Engineer: The target is ubiquitin-fold modifier-conjugating enzyme 1: MADEATRRVVAELPLLKTNAGPRDRELWVQRLKEEYQALIKYVENNKNADNDWFRLESNKEGTRWFGKCWYIHDLLKYEFALEFDIPVTYPSTAPEIAIPELDGKTAKMYRGGKICLTDHFKPLWARNVPKFGLAHLMALGVRFRQWGVGGVCV

The starting design is a 94-residue minibinder: KYINIYKVADGDDKEGLDKILDALDEIIDAAEDEEDKERLEEIYDAVEEAKDEGGDVDAFIDADLDDDGKLEPYIIILIEDGDEIQHFSLSASR

Predicted complex (target, then binder):
Amino acid sequence: MADEATRRVVAELPLLKTNAGPRDRELWVQRLKEEYQALIKYVENNKNADNDWFRLESNKEGTRWFGKCWYIHDLLKYEFALEFDIPVTYPSTAPEIAIPELDGKTAKMYRGGKICLTDHFKPLWARNVPKFGLAHLMALGVRFRQWGVGGVCV
Amino acid sequence: KYINIYKVADGDDKEGLDKILDALDEIIDAAEDEEDKERLEEIYDAVEEAKDEGGDVDAFIDADLDDDGKLEPYIIILIEDGDEIQHFSLSASR
């Protein structure tokens, strides 16, 4: 299960309503609106908590996402690019986040720099479909718990 | 100088839309990368069109216009005009 700090972060994020994936035309556009609104709230919350640690943007269709994340250790700021595609079965299936710069550098990654999610993340995601979105993915799946490893999965 | 705007402006909130446009204009003036400037100008034009047509705009605009000479904006703009929704995102150069 997610720890208490993570549960607090997630509880403050807007829940999403539209159960639509990339092939659902107008409903996908509505879902993207919800996704960006939740991301805006999460980034604003992070800035207010002095923990501004990531940026995301997408292509025009909202199907390919990329950005950066920052991790501070011993007064050094590390920056990593991240990327993911929206699966055709989204939101039922969570995207698989890749950090290509860390490919092969931690046991917590699959080939291509994809983050290995914990056994707890997938059940948590599944029981919250369609309420969880990309902001929740970032909060739950991309946590650089103690530099040198991929995200701490729930 | 920091710009940090989180603004929800409906089509009647002309003052709110002007604040969004003013912030974008200031960021455009500070931008040094031509590709970033072009993307910012596209966003500006979309918000200006929404203002003229009475569309609704949700905006998050975050930029540090520091003396260090490199602008690193983060901008998310959602425009809703009738049943049409547009989105723009920009998270730094390239």

Where do they meet?

Analyst: The binder's strands lie across a helical stretch of the target, from Val29 to Lys47, and reach the target strand running from Phe54 to Ser58. The site mixes hydrophobic surface, including Tyr36, Ile40 and Val43, with charges such as Lys33, Lys47, Arg55 and Glu57. All structures and effects of edits here are inferred from computed predictions, not measured.

Engineer: Binder Tyr74, on strand 3, rests against target Val43, Arg55 and Leu56 and hydrogen-bonds to the Leu56 backbone. How would p.Tyr74Arg change the interaction?

Analyst: It is predicted to weaken it greatly. The mutant has no reliable placement on the target. Plausibly, arginine gives up ring packing and brings a positive charge too near target Arg55. The starting design remains our template, the best so far.

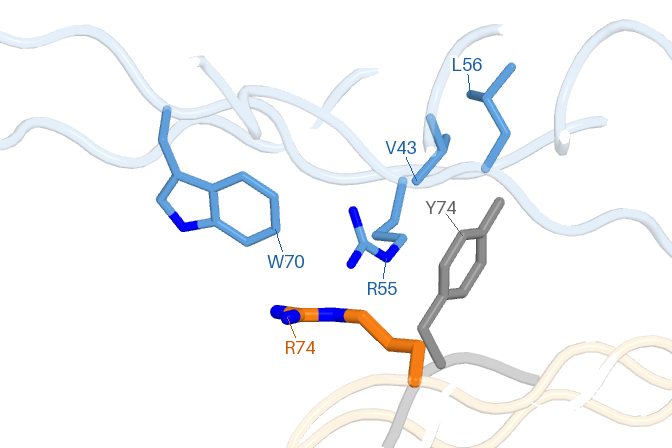
Binder p.Tyr74Arg, with the old side chain gray, the new one orange, and target Val43, Arg55, Leu56 and Trp70 blue. Here and below, any dashes link polar atoms that lie close in one sampled model; the text counts only contacts that most of the models share.

Engineer: Binder Glu72, on strand 3, has no lasting target contact. Does p.Glu72Asp retain, exceed or fall short of the template's binding?

Analyst: It far exceeds it in the prediction and becomes the template. Asp72 makes no lasting contact either, but binder Tyr2 now touches and hydrogen-bonds to target Lys47, and binder Ser91 gains a backbone hydrogen bond to target Glu57. The shorter side chain may help indirectly; its own contacts don't explain the gain.

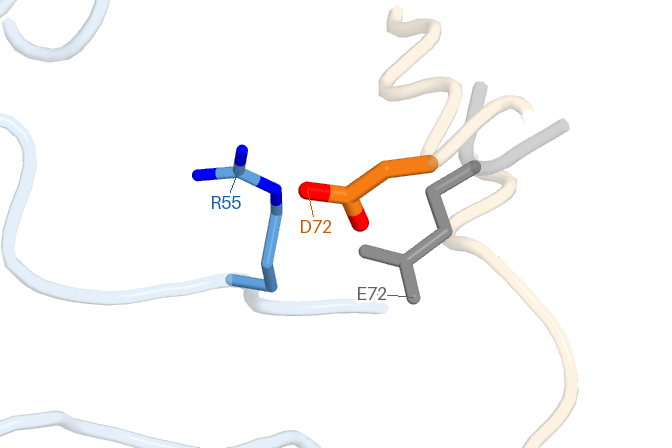
Binder p.Glu72Asp beside target Arg55.

Engineer: Binder Asp58, on strand 2, only grazes target Gln37 and Ile40. Does p.Asp58Tyr gain or lose affinity?

Analyst: It loses a great deal of predicted affinity, and no dependable bound arrangement emerges. A bulky ring may fit poorly beside the target helix.

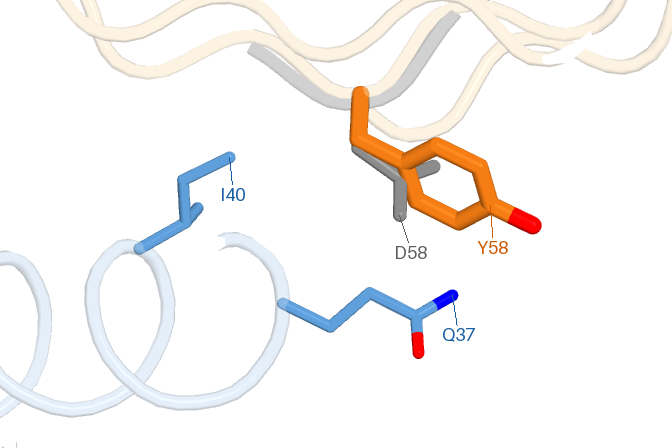
Binder p.Asp58Tyr laid onto the template's pose, with target Gln37 and Ile40.

Engineer: Before I order p.Asp58Ile, at that same lightly touching position, does it hurt binding?

Analyst: Yes, predicted binding suffers badly. Ile58 leans on target Gln37, but binder Tyr2 and Asn4 lose their packing against target Lys47, and binder Ile76 loses target Leu39. As with tyrosine, a larger, uncharged residue may disturb how the sheet sits.

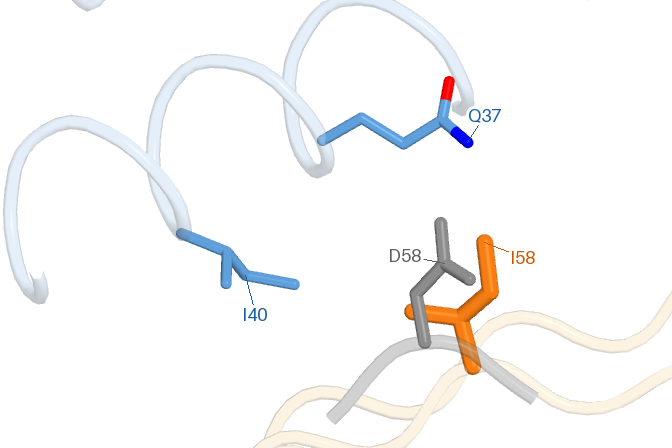
Binder p.Asp58Ile with target Gln37 and Ile40.

Engineer: In this template, binder Tyr74 lies against target Arg55 and still bonds to the Leu56 backbone. Does p.Tyr74Phe bind better or worse?

Analyst: Much worse, by the prediction, with no trustworthy pose. Phenylalanine keeps the ring but lacks the hydroxyl, suggesting that the hydrogen bond matters. Arginine can donate hydrogen bonds too, so tyrosine's geometry probably counts as well.

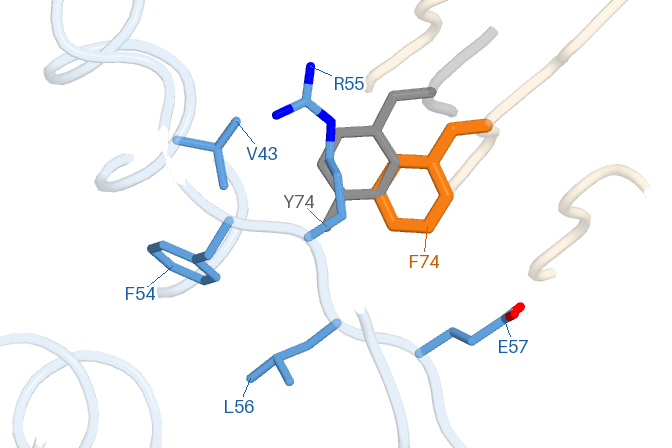
Binder p.Tyr74Phe with target Val43, Phe54, Arg55, Leu56 and Glu57.

Engineer: Binder Leu78, on strand 3, nestles against target Lys33, Tyr36 and Gln37. Is p.Leu78Met worth it?

Analyst: Probably not; binding is predicted to fall sharply. The mutant's placement is uncertain. Branched leucine may fill this spot better than a longer, more flexible chain.

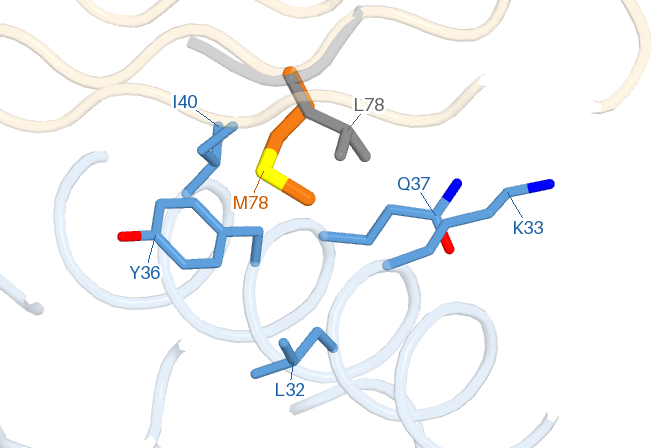
Binder p.Leu78Met laid onto the template's pose, near target Lys33, Tyr36 and Gln37.

Engineer: Binder Ile77, also on strand 3, just brushes target Tyr36. How would p.Ile77Arg change the interaction?

Analyst: It is expected to weaken it severely, and no convincing complex emerges. Side chains alternate sides along a strand, so Ile77 may face the binder's core, where a charge would be costly.

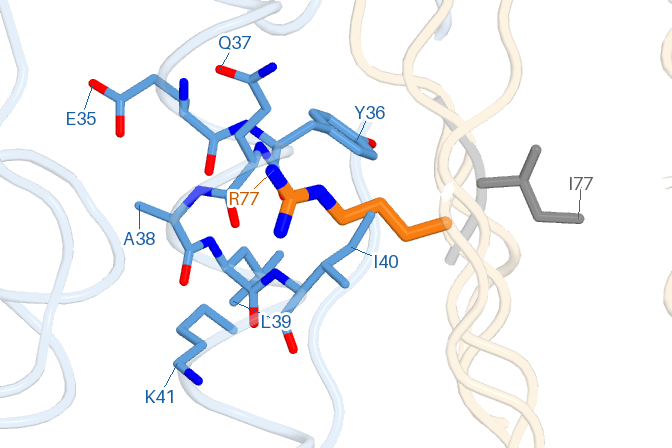
Binder p.Ile77Arg laid onto the template's pose, with target Glu35 through Lys41.

Engineer: Binder Glu80, on strand 3, lies along target Lys33 and forms a salt bridge with it. Does p.Glu80Gln retain, exceed or fall short of the template's binding?

Analyst: Its computed binding falls far short. Gln80 hydrogen-bonds to Lys33 instead. Binder Asp58 gains a hydrogen bond to target Gln37, while binder Tyr2 loses its packing against target Lys47. Since glutamine is about the same size, the missing charge is the likely cause.

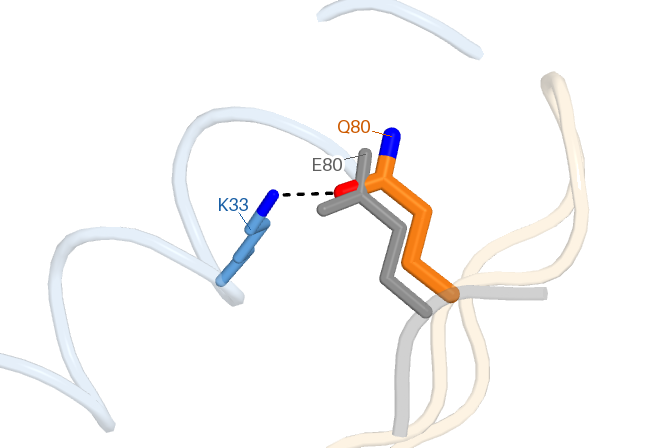
Binder p.Glu80Gln with target Lys33.

Engineer: Binder Ile76, on strand 3, sits among target Tyr36, Leu39, Ile40 and Val43. Does p.Ile76Met gain or lose affinity?

Analyst: It gains substantially in predicted affinity and joins Asp72 in the template. Met76 keeps those contacts except Val43. Binder Asp72 now forms a salt bridge with target Arg55, and the backbone of binder Pro73 hydrogen-bonds to that arginine. Target Lys47 gains packing from binder Asp62 but loses its hydrogen bond with binder Tyr2. Flexible, unbranched methionine may let the strand settle more favorably.

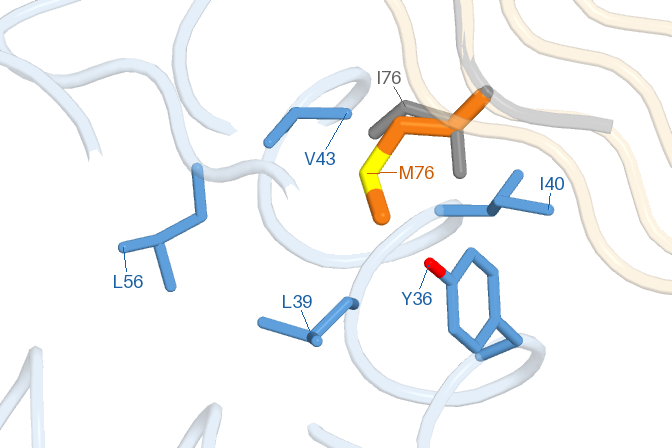
Binder p.Ile76Met with target Tyr36, Leu39, Ile40, Val43 and Leu56.

Engineer: Binder Asp58 still skims target Gln37 and Ile40. Before I order p.Asp58Tyr on this new template, does it hurt binding?

Analyst: Yes, modelled binding suffers heavily again. This time Tyr58 touches and hydrogen-bonds to Gln37, but binder Asp62 loses its packing against target Lys47, and binder Pro73 its bond to target Arg55. As with isoleucine, a local contact seems to cost fit elsewhere.

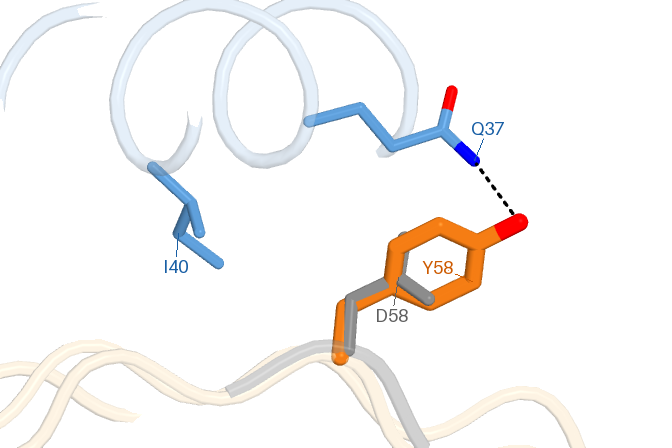
Binder p.Asp58Tyr with target Gln37 and Ile40.

Engineer: Binder Glu80 still has its packing and salt bridge with target Lys33. Does p.Glu80Trp bind better or worse?

Analyst: Worse; predicted binding drops steeply. Trp80 rests on Lys33 without a salt bridge. Binder Asp62 trades packing against target Lys47 for a salt bridge with target Arg55, which loses hydrogen bonds from binder Pro73 and Ser91. Both Glu80 mutants point to a need for negative charge.

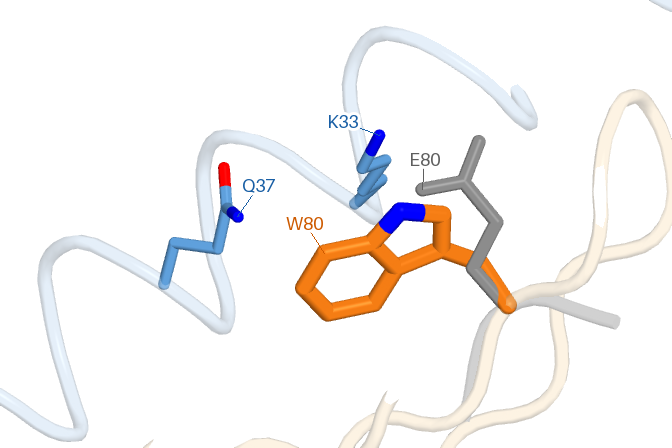
Binder p.Glu80Trp with target Lys33 and Gln37.

Engineer: Binder Leu17, in helix 1, makes no persistent target contact. Is p.Leu17Phe worth it?

Analyst: Not for binding; little change is expected, so the template keeps leucine. Phe17 doesn't engage the target either, presumably being too far away.

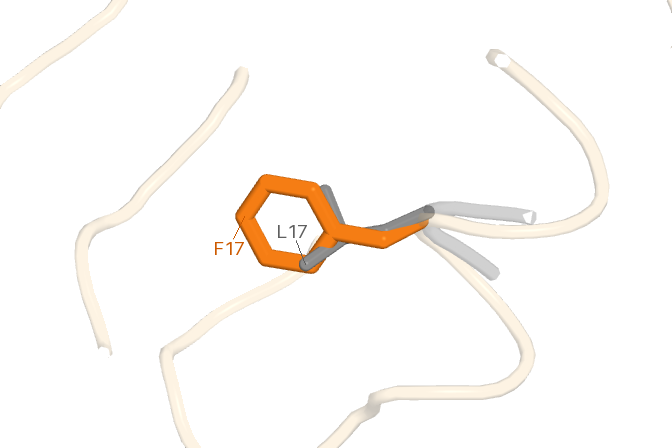
Binder p.Leu17Phe, with no target residue close enough to draw.

Engineer: Binder Ile85, on strand 4, touches target Val29 and Lys33. Does p.Ile85Phe gain or lose affinity?

Analyst: Neither; predicted affinity is about the same, and the template stays. Phe85 keeps both contacts, and binder Met76 picks up target Val43. Either hydrophobic side chain seems able to cover this patch.

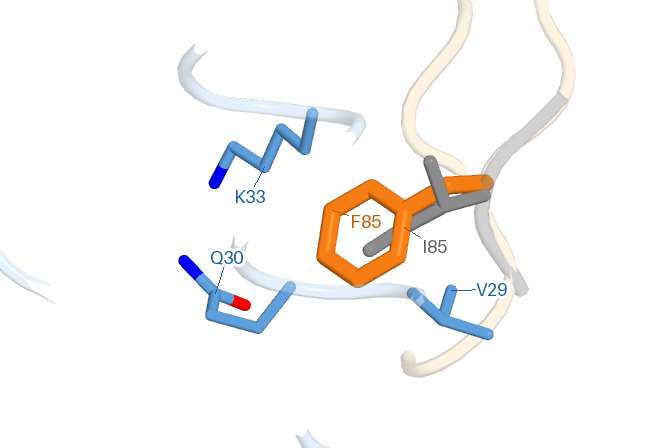
Binder p.Ile85Phe with target Val29, Gln30 and Lys33.

Engineer: Binder Tyr6, on strand 1, lies over target Ile40 and Glu44. Before I order p.Tyr6Trp, does it hurt binding?

Analyst: No, it's predicted to be essentially neutral, and it isn't carried forward. Trp6 keeps Glu44, leaves Ile40 and reaches target Lys47 and Asn48, while binder Asn4 loses Lys47. The gains and losses may cancel.

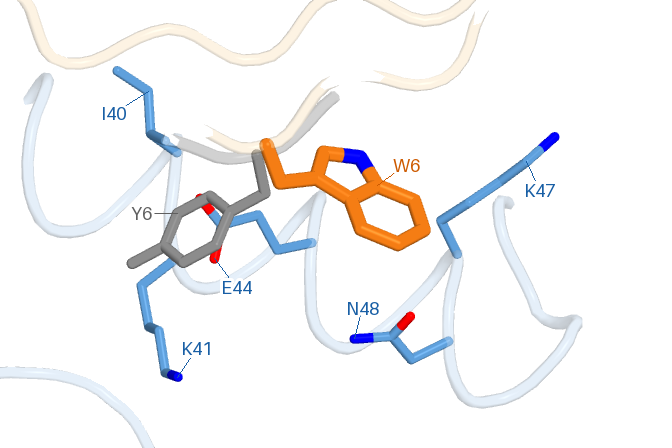
Binder p.Tyr6Trp with target Ile40, Lys41, Glu44, Lys47 and Asn48.

Engineer: Binder Asp64, on strand 2, forms a salt bridge with target Lys47. How would p.Asp64Ala change the interaction?

Analyst: It is predicted to weaken it drastically, leaving the bound arrangement uncertain. Alanine cannot pair with the lysine's charge, which probably accounts for the loss.

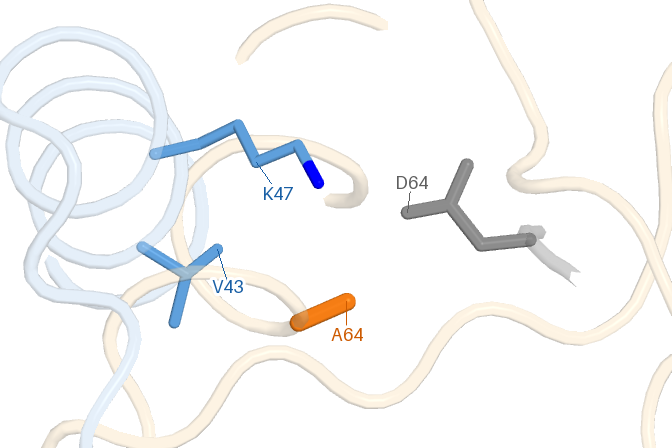
Binder p.Asp64Ala laid onto the template's pose, with target Val43 and Lys47.

Engineer: Which design is best overall?

Analyst: The one carrying p.Glu72Asp and p.Ile76Met, with a confidently modelled interface and far better predicted binding than the start: KYINIYKVADGDDKEGLDKILDALDEIIDAAEDEEDKERLEEIYDAVEEAKDEGGDVDAFIDADLDDDGKLDPYIMILIEDGDEIQHFSLSASR

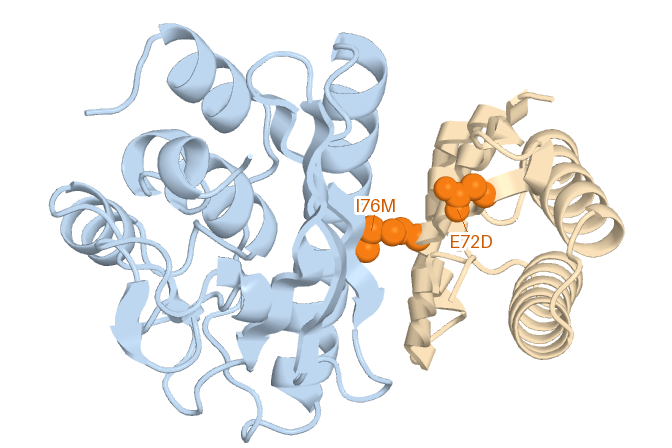
The whole final complex, with the target pale blue, the binder pale orange, and the changed side chains, Asp72 and Met76, as orange spheres.

Engineer: What does this target want from a binder?

Analyst: The predictions favor a hydrophobic center flanked by acidic side chains. Binder Met76 and Leu78 cover the surface around target Tyr36, and shape seems to matter: methionine is favored over isoleucine at 76, but leucine over methionine at 78. Around them, binder Glu80, Asp64 and Asp72 pair with target Lys33, Lys47 and Arg55, respectively.

Binder position 74 favors tyrosine, which can hydrogen-bond to the target's Leu56 backbone. Binder Phe60, Asp62, His87, Ser89 and Ser91 add packing and polar contacts, though no mutant tests them. Binder positions 6, 17 and 85 tolerate the larger aromatics tried, without benefit.

The predictions argue against neutralizing binder Glu80 or Asp64, removing the Tyr74 hydroxyl, putting arginine at 77, or replacing Asp58 with a bulkier, uncharged residue. They favor keeping the fit of the whole sheet over adding a single local contact.